# Editing a minibinder against a Mammaliicoccus transcriptional regulator

The target is a helix-turn-helix transcriptional regulator from Mammaliicoccus, possibly a single domain of it.

Target sequence: MYKLKRKKFLVKLVEIDLNGNSFSKLVPINRSYLSNILTGKAKPSELMVLKFAKVLKCDVNEIFEVFDESGE

Starting binder sequence: HEPLYEFEFHLRAKPSARRKVIQLFALVFDIAEPEPGDEIIGRVEMTRKEAERLTKEFPEAIKELEARQGRDFGVEMEAKGRLVN

A model of the two together, with the target as the first chain:
């Protein structure tokens, strides 16, 4: 499962000169769904996480916290 | 039962950093970008608890961006809230 590192993500957007609207168009992703991910109300799928990383040109681990549902 | 307040944020930043400061502010507080200028005014409606959380988060995010770019943005922020009925 994936949890957004909110502060890291927002800083990255500013670094590459994107805002919420322009980022949402590039993914693409519904703007309200993006807002829910940003506030923790929604958790993105692995596919969506990979799309975020592709748009931001960074490693998934830079902007998402990854955890395993296994008993380990 | 958290009452809503209209918060007015007043920001200052070095001219060279104002665009990035505005962008980050709008992203953190999830609002439209305020107009640029010597003093940047952002208005947002939220609970006091949410405002306190984001007012802590925003300076921390600014510090991270400054560290990544190796420069000081000179950010100053003040906020006032008013109950909305």

Every structure and outcome described here is a computed prediction, and none has been measured.

## The charged edges

Round 1 makes the binder edits Glu33Arg, Glu60Lys and Gln69Ile. All told, the variant is predicted to bind far more weakly than the starting design, which remains the working design. Binder Glu60 forms a salt bridge with target Lys7, so a lysine here probably turns attraction into repulsion. Binder Glu33 only grazes target Asn19, and Gln69 has no lasting partner. The variant cannot be placed reliably on the target, so its own contacts are unknown.

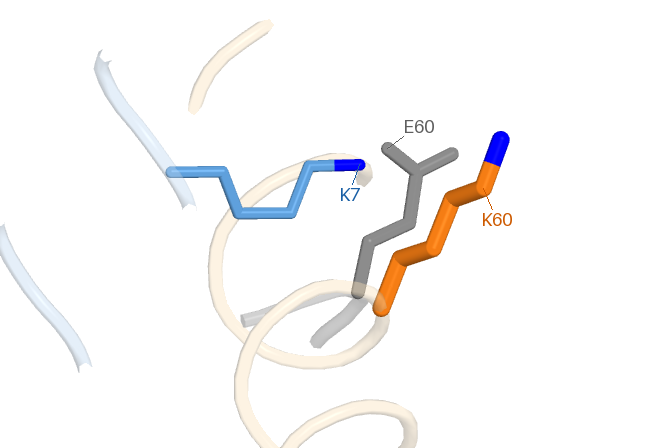
Glu60Lys is overlaid on the earlier pose beside target Lys7, with the old side chain gray, the new one orange and the target residue blue. Each close-up shows one of several predicted models, with close polar atoms joined by dashes; the text counts only contacts that most of the models share.

Round 2 pairs Arg19Asn with Arg68Tyr. Its predicted affinity comes out behind the working design's, and the pair is dropped. Binder Asn19 loses the arginine's salt bridge to target Asp17. Binder Tyr68 rests against target Val11 and Glu15 and hydrogen-bonds to target Glu62. This removes a positive charge near target Lys12 but sacrifices salt bridges to both glutamates. Binder Asp30 also loses its bridge to target Arg31. The new contacts apparently cannot repay the lost charge pairs.

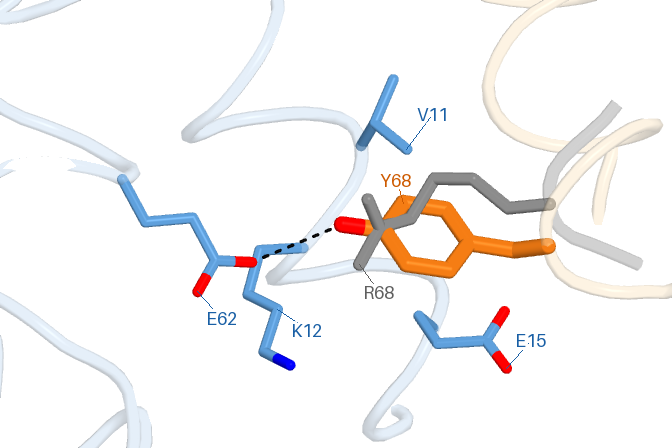
Arg68Tyr is shown with target Val11, Lys12, Glu15 and Glu62.

Round 3 combines Lys20Val, Val28Ser and Glu64Tyr. Their modelled effect is to reduce binding greatly, and they are set aside. In the working design, Lys20 lies against target Val14, Val28 makes a backbone hydrogen bond to target Arg6, and Glu64 touches target Val11 while pairing with target Lys8. No dependable complex emerges, but tyrosine cannot supply that charge pair, which may be part of the cost.

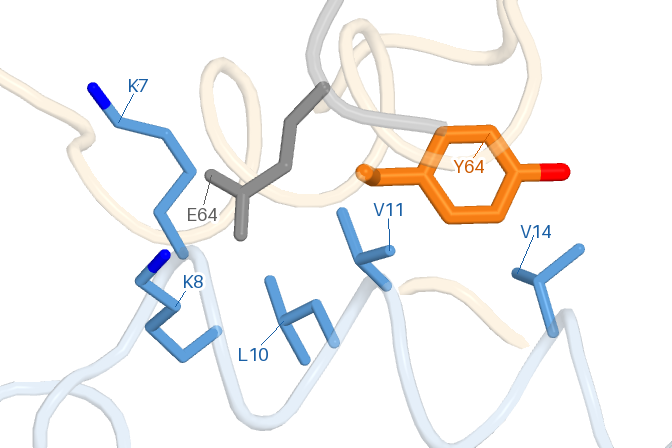
Glu64Tyr is overlaid on the earlier pose among target Lys7, Lys8, Leu10, Val11 and Val14.

## The first helix and its neighbors

Round 4 introduces Gln23Asn, Val28Ala and Asp72Pro. Against the target, this variant is predicted to perform better, and it becomes the working design. The shorter Asn23 still touches target Val14 but trades a hydrogen bond with target Asp17 for one with the backbone of target Leu18. Binder Ala28 keeps the backbone bond to target Arg6, and loop position 72 has no steady contact before or after.

Nearby, binder Lys20 takes over the Asp17 salt bridge from binder Arg19 and bonds to the backbone of target Glu15. Binder Leu27 exchanges target Asn19 for Leu38, a more natural partner for a hydrophobic side chain, while binder Arg68 loses its bridge to target Glu62. The first helix may be settling into a better fit, though no single edit can take the credit.

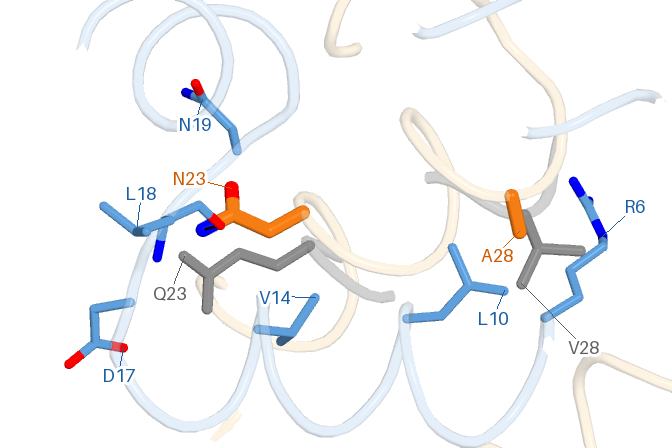
Gln23Asn and Val28Ala are shown with target Arg6, Leu10, Val14, Asp17, Leu18 and Asn19.

Round 5 tries Lys20Arg, Leu27Gly and Asp30Glu. In the prediction this looks like a large step backward, and it is not kept. Binder Leu27 normally nestles among target Leu10, Leu13 and Leu38, and glycine leaves nothing to cover them. The other edits keep their charges but change their reach, which could disturb the bonds from binder Lys20 to target Asp17 and from binder Asp30 to target Arg31 and Ser35. The variant's placement is too uncertain to check this.

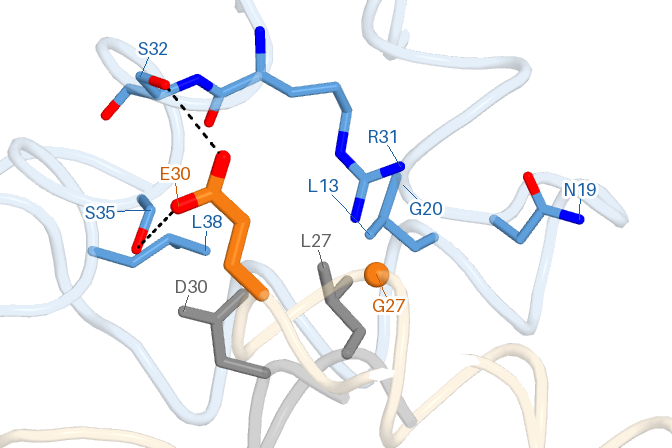
Leu27Gly and Asp30Glu appear near target Leu13, Arg31, Ser35 and Leu38.

Round 6 brings Leu27Ile, Leu54Trp and Glu64Ala. These seem to hurt predicted binding badly, so the working design stands. No clear binding arrangement is found. Isoleucine branches closer to the backbone than leucine and may fit the target's leucine patch poorly. However, Ala64 also gives up the bridge to target Lys8, and Trp54 adds bulk where the binder only brushed target Arg6.

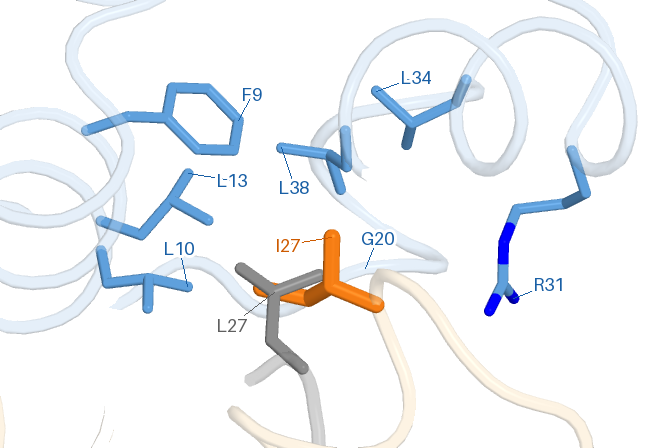
Leu27Ile is shown among target Phe9, Leu10, Leu13, Leu34 and Leu38.

Round 7 makes Lys20Ala and Ala28Val. All told, the variant is expected to bind far more weakly, and it is discarded. Binder Ala20 scarcely reaches target Val14 and loses the bonds to target Glu15 and Asp17, while Val28 keeps its backbone bond to target Arg6. Part of the round 4 rearrangement reverses: binder Arg19 returns to target Asp17, and binder Leu27 leaves target Leu38 for Asn19. The binder loop also loses hydrogen bonds to target Ser35 and Asn19. Either edit could drive this shift.

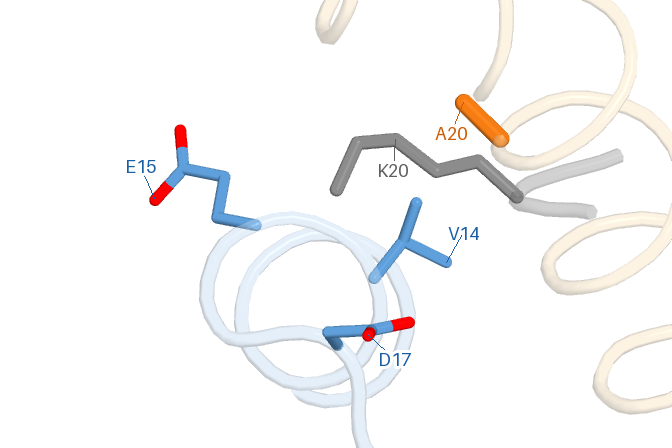
Lys20Ala is shown with target Val14, Glu15 and Asp17.

## Along the second helix

Round 8 pairs Arg53His with Leu54Asp. Its computed affinity comes out far behind the working design's, and neither edit is kept. Binder His53 removes a like charge from beside target Arg6, and binder Asp54 gains a salt bridge to that arginine. Both changes look helpful, so the contacts do not explain the result. One possibility is that Leu54 supports the binder's own fold, where a charge would be costly.

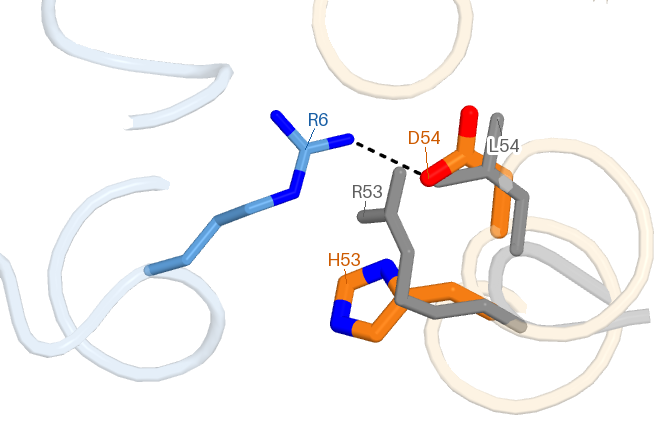
Leu54Asp and Arg53His appear beside target Arg6.

Round 9 tests Asn23Tyr and Leu65Arg. Their predicted effect is to reduce binding sharply, leaving the working design unchanged. Binder Leu65 covers target Val11, Val14 and Glu15, so arginine would bring a charge onto a largely hydrophobic surface. Tyrosine may also be too large to reproduce the bond from binder Asn23 to the backbone of target Leu18. There is no trustworthy complex to confirm either idea.

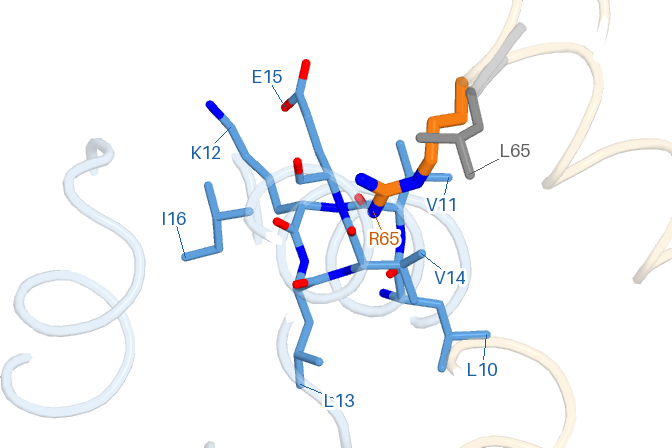
Leu65Arg is overlaid on the earlier pose along the target stretch from Leu10 to Ile16.

Round 10 introduces Ala51Phe and Val84Ile. Against the target, the variant is predicted to perform better, and both edits join the working design. Neither binder position 51, in the second helix, nor position 84, in a loop near the chain's end, holds a steady target contact before or after. The contacts therefore offer no explanation. Larger hydrophobic side chains might firm up the binder's fold, but that is conjecture.

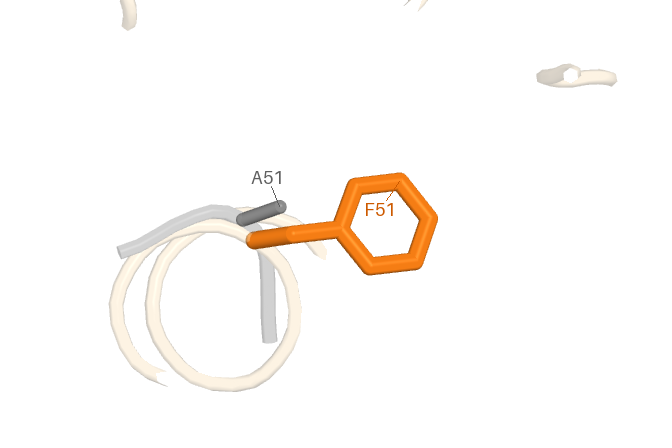
Ala51Phe is shown with no target residue close enough to draw.

## The hydrophobic center and its rim

Round 11 makes Asp30His and Leu65Val. As modelled, this looks like a major step backward, and it is dropped. The variant finds no convincing position on the target. A mostly neutral histidine is unlikely to replace the salt bridge from binder Asp30 to target Arg31, and valine may be too short to cover target Val11 and Val14.

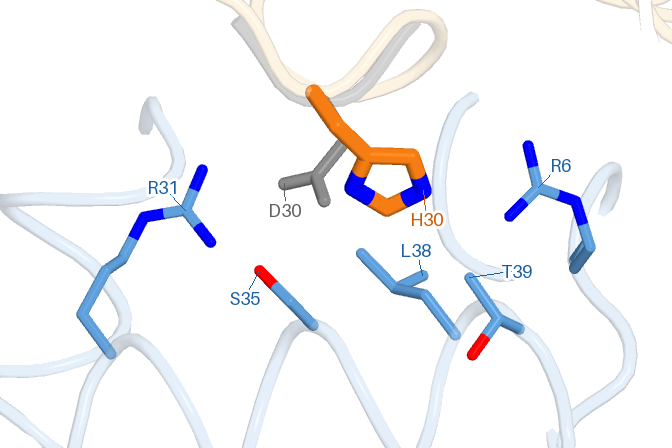
Asp30His is shown with target Arg6, Arg31, Ser35, Leu38 and Thr39.

Round 12 tries Leu24Met and Leu65Met. The pair seems to hurt computed binding greatly and is not carried forward. Binder Met24 keeps target Leu10 and Val14 and adds Val11, but binder Met65 lets go of Val14. Among other shifts, binder Leu27 loses target Leu38, and binder Arg68 moves its packing from target Glu15 to Val11. Both edits preserve hydrophobic character, which suggests that shape matters too: flexible methionine may seat the helices less well than leucine.

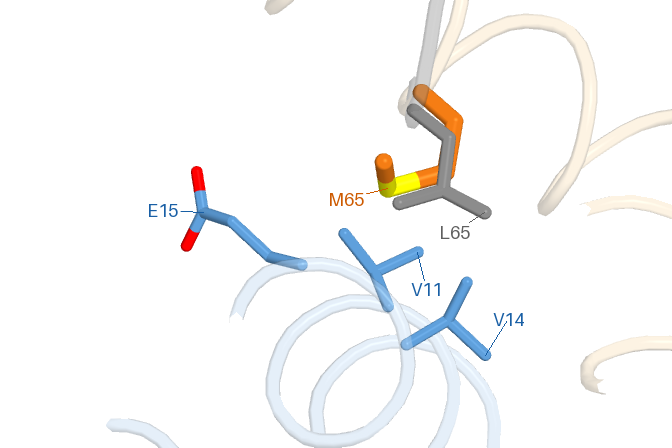
Leu65Met appears with target Val11, Val14 and Glu15.

Round 13 combines Leu27Tyr, Leu65His and Arg68Lys. All told, predicted binding is far weaker, and the working design stays. The complex is poorly defined, so only the old contacts offer clues. Rings bearing polar groups replace the binder leucines facing the target's leucine patch and valines, and probably suit those surfaces less well. Lys68 keeps the charge that pairs with target Glu15, though with a shorter reach.

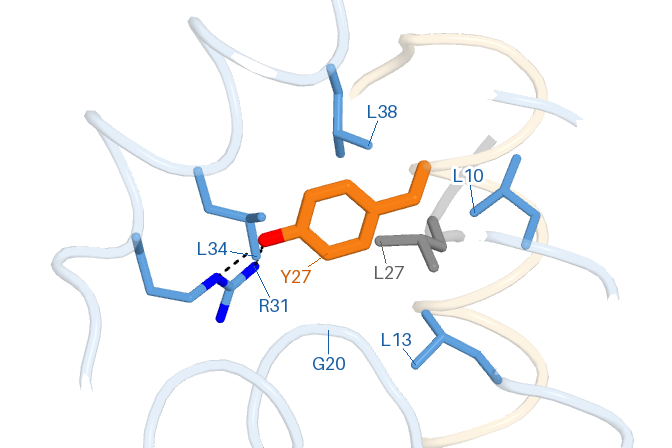
Leu27Tyr is shown among target Leu10, Leu13, Arg31, Leu34 and Leu38.

Round 14 brings Leu24Trp, Glu60Ala and Arg68His. The expected affinity comes out far behind the working design's, and the set is discarded. Tryptophan may crowd the spot where binder Leu24 meets target Leu10 and Val14. The other edits would likely remove the salt bridges to target Lys7 and Glu15. These costs cannot be separated, and the variant's position remains unresolved.

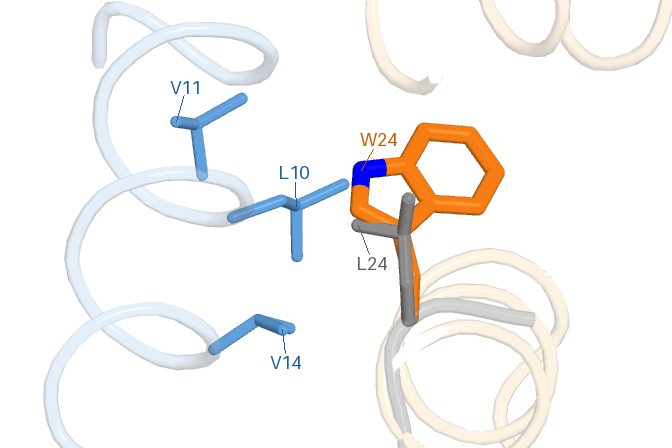
Leu24Trp appears with target Leu10, Val11 and Val14.

Round 15 pairs Leu27Val with Glu57Asp. Their modelled effect is to reduce binding steeply, so neither is kept. Each edit keeps the side chain's character while removing one carbon, yet no reliable complex results. Valine may fall short of target Leu10, Leu13 and Leu38, and aspartate may miss the salt bridge that binder Glu57 makes with target Arg6.

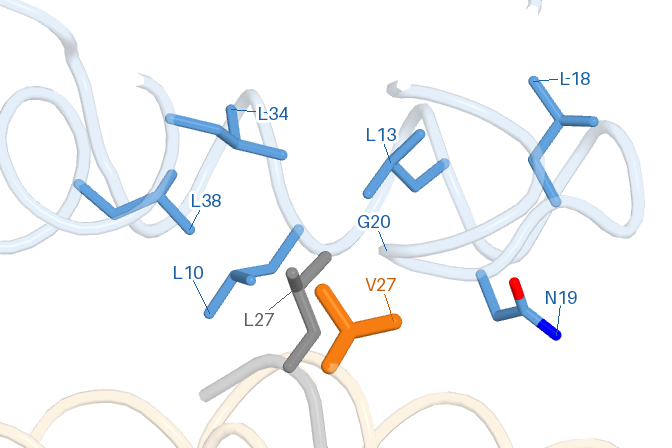
Leu27Val is shown near target Leu10, Leu13, Leu18, Leu34 and Leu38.

## Charge pairs on both helices

Round 16 makes Lys20Ile and Glu57Ala. Against the target, the variant is predicted to perform far worse than the working design, which is retained. Its placement is uncertain, but neither new side chain can form a salt bridge. Losing the links to target Asp17 and Arg6, at opposite ends of the contacted helix, is a plausible cause.

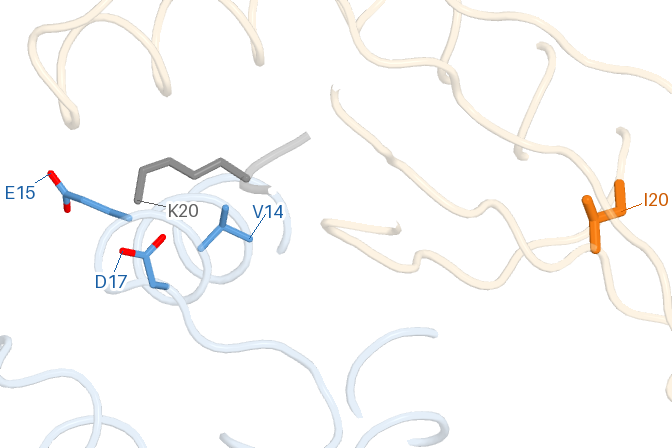
Lys20Ile is overlaid on the earlier pose beside target Val14, Glu15 and Asp17.

Round 17 tests Glu60Gln and Leu65Tyr. In the prediction this looks like a long step backward, and it is set aside. Glutamine has glutamate's size but lacks the charge that attracts target Lys7, while tyrosine may be too bulky against target Val11 and Val14. Both readings rest on the old contacts, since the variant settles into no credible arrangement.

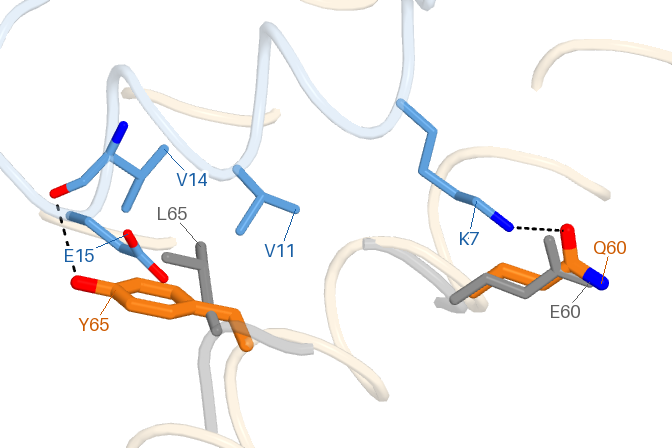
Leu65Tyr and Glu60Gln are shown with target Lys7, Val11, Val14 and Glu15.

Round 18 combines Leu24Met, Ala28Leu and Glu64Gln. These seem to hurt predicted binding severely and are dropped. Binder Met24 again adds target Val11. Binder Leu28 touches target Leu10, as alanine does in the working design, but loses the backbone bond to target Arg6. Binder Gln64 lies against target Lys7 and Val11 without the bridge to Lys8. Links to target Leu18, Leu38 and Ser35 also disappear, suggesting that added bulk displaces the binder's first helix and the loop after it.

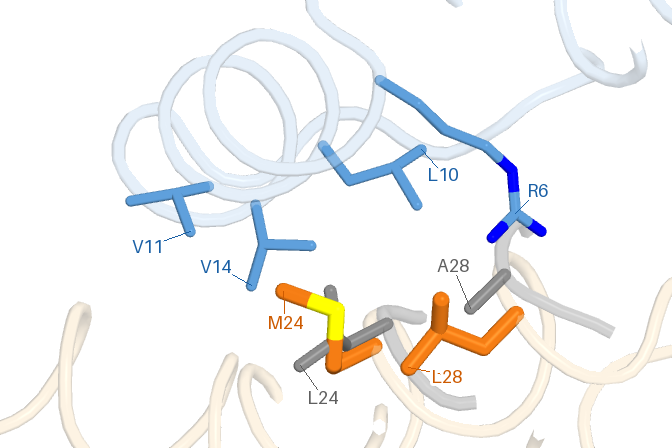
Leu24Met and Ala28Leu appear with target Arg6, Leu10, Val11 and Val14.

## The whole interface

The best design overall is the one from round 10, carrying Gln23Asn, Val28Ala, Ala51Phe, Asp72Pro and Val84Ile. It is predicted to bind far better than the start, and its interface is modelled with confidence.

Final binder sequence: HEPLYEFEFHLRAKPSARRKVINLFALAFDIAEPEPGDEIIGRVEMTRKEFERLTKEFPEAIKELEARQGRPFGVEMEAKGRLIN

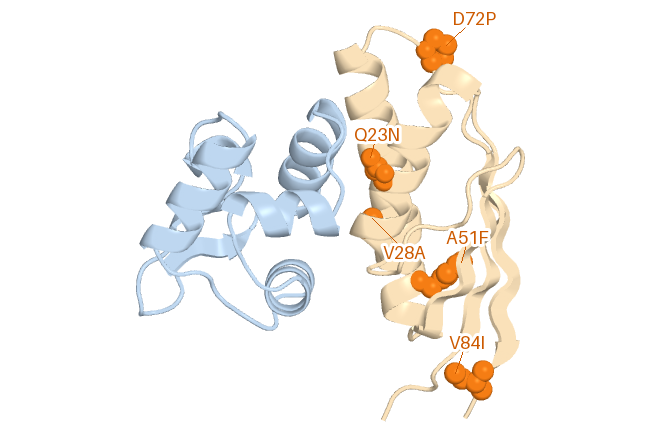
The final complex is shown with the target pale blue, the binder pale orange and the side chains that differ from the start as orange spheres.

Every round changes several residues, so the preference at any one position is an inference. At the center, the predictions favor leucine at binder positions 24, 27 and 65, covering target Leu10, Val11, Leu13, Val14 and Leu38. Every variant that replaces one of these binder leucines fares far worse, even when the substitute is hydrophobic.

Around that center, they favor complementary charges: binder Glu57, Glu60 and Glu64 for target Arg6, Lys7 and Lys8, binder Asp30 for target Arg31, and binder Lys20 and Arg68 for target Asp17 and Glu15. Compact residues appear to suit the binder's first helix, with Asn23 bonding to the backbone of target Leu18 and Ala28 lying against target Leu10. In the loop, binder Glu33 adds a hydrogen bond to target Asn19.

The predictions argue against neutralizing or reversing the paired charges, reshaping the central leucines, or trading a hydrophobic residue such as binder Leu54 for an extra salt bridge. They favor a closely fitted leucine center within a matched, charged rim, with room for gains at positions away from the target.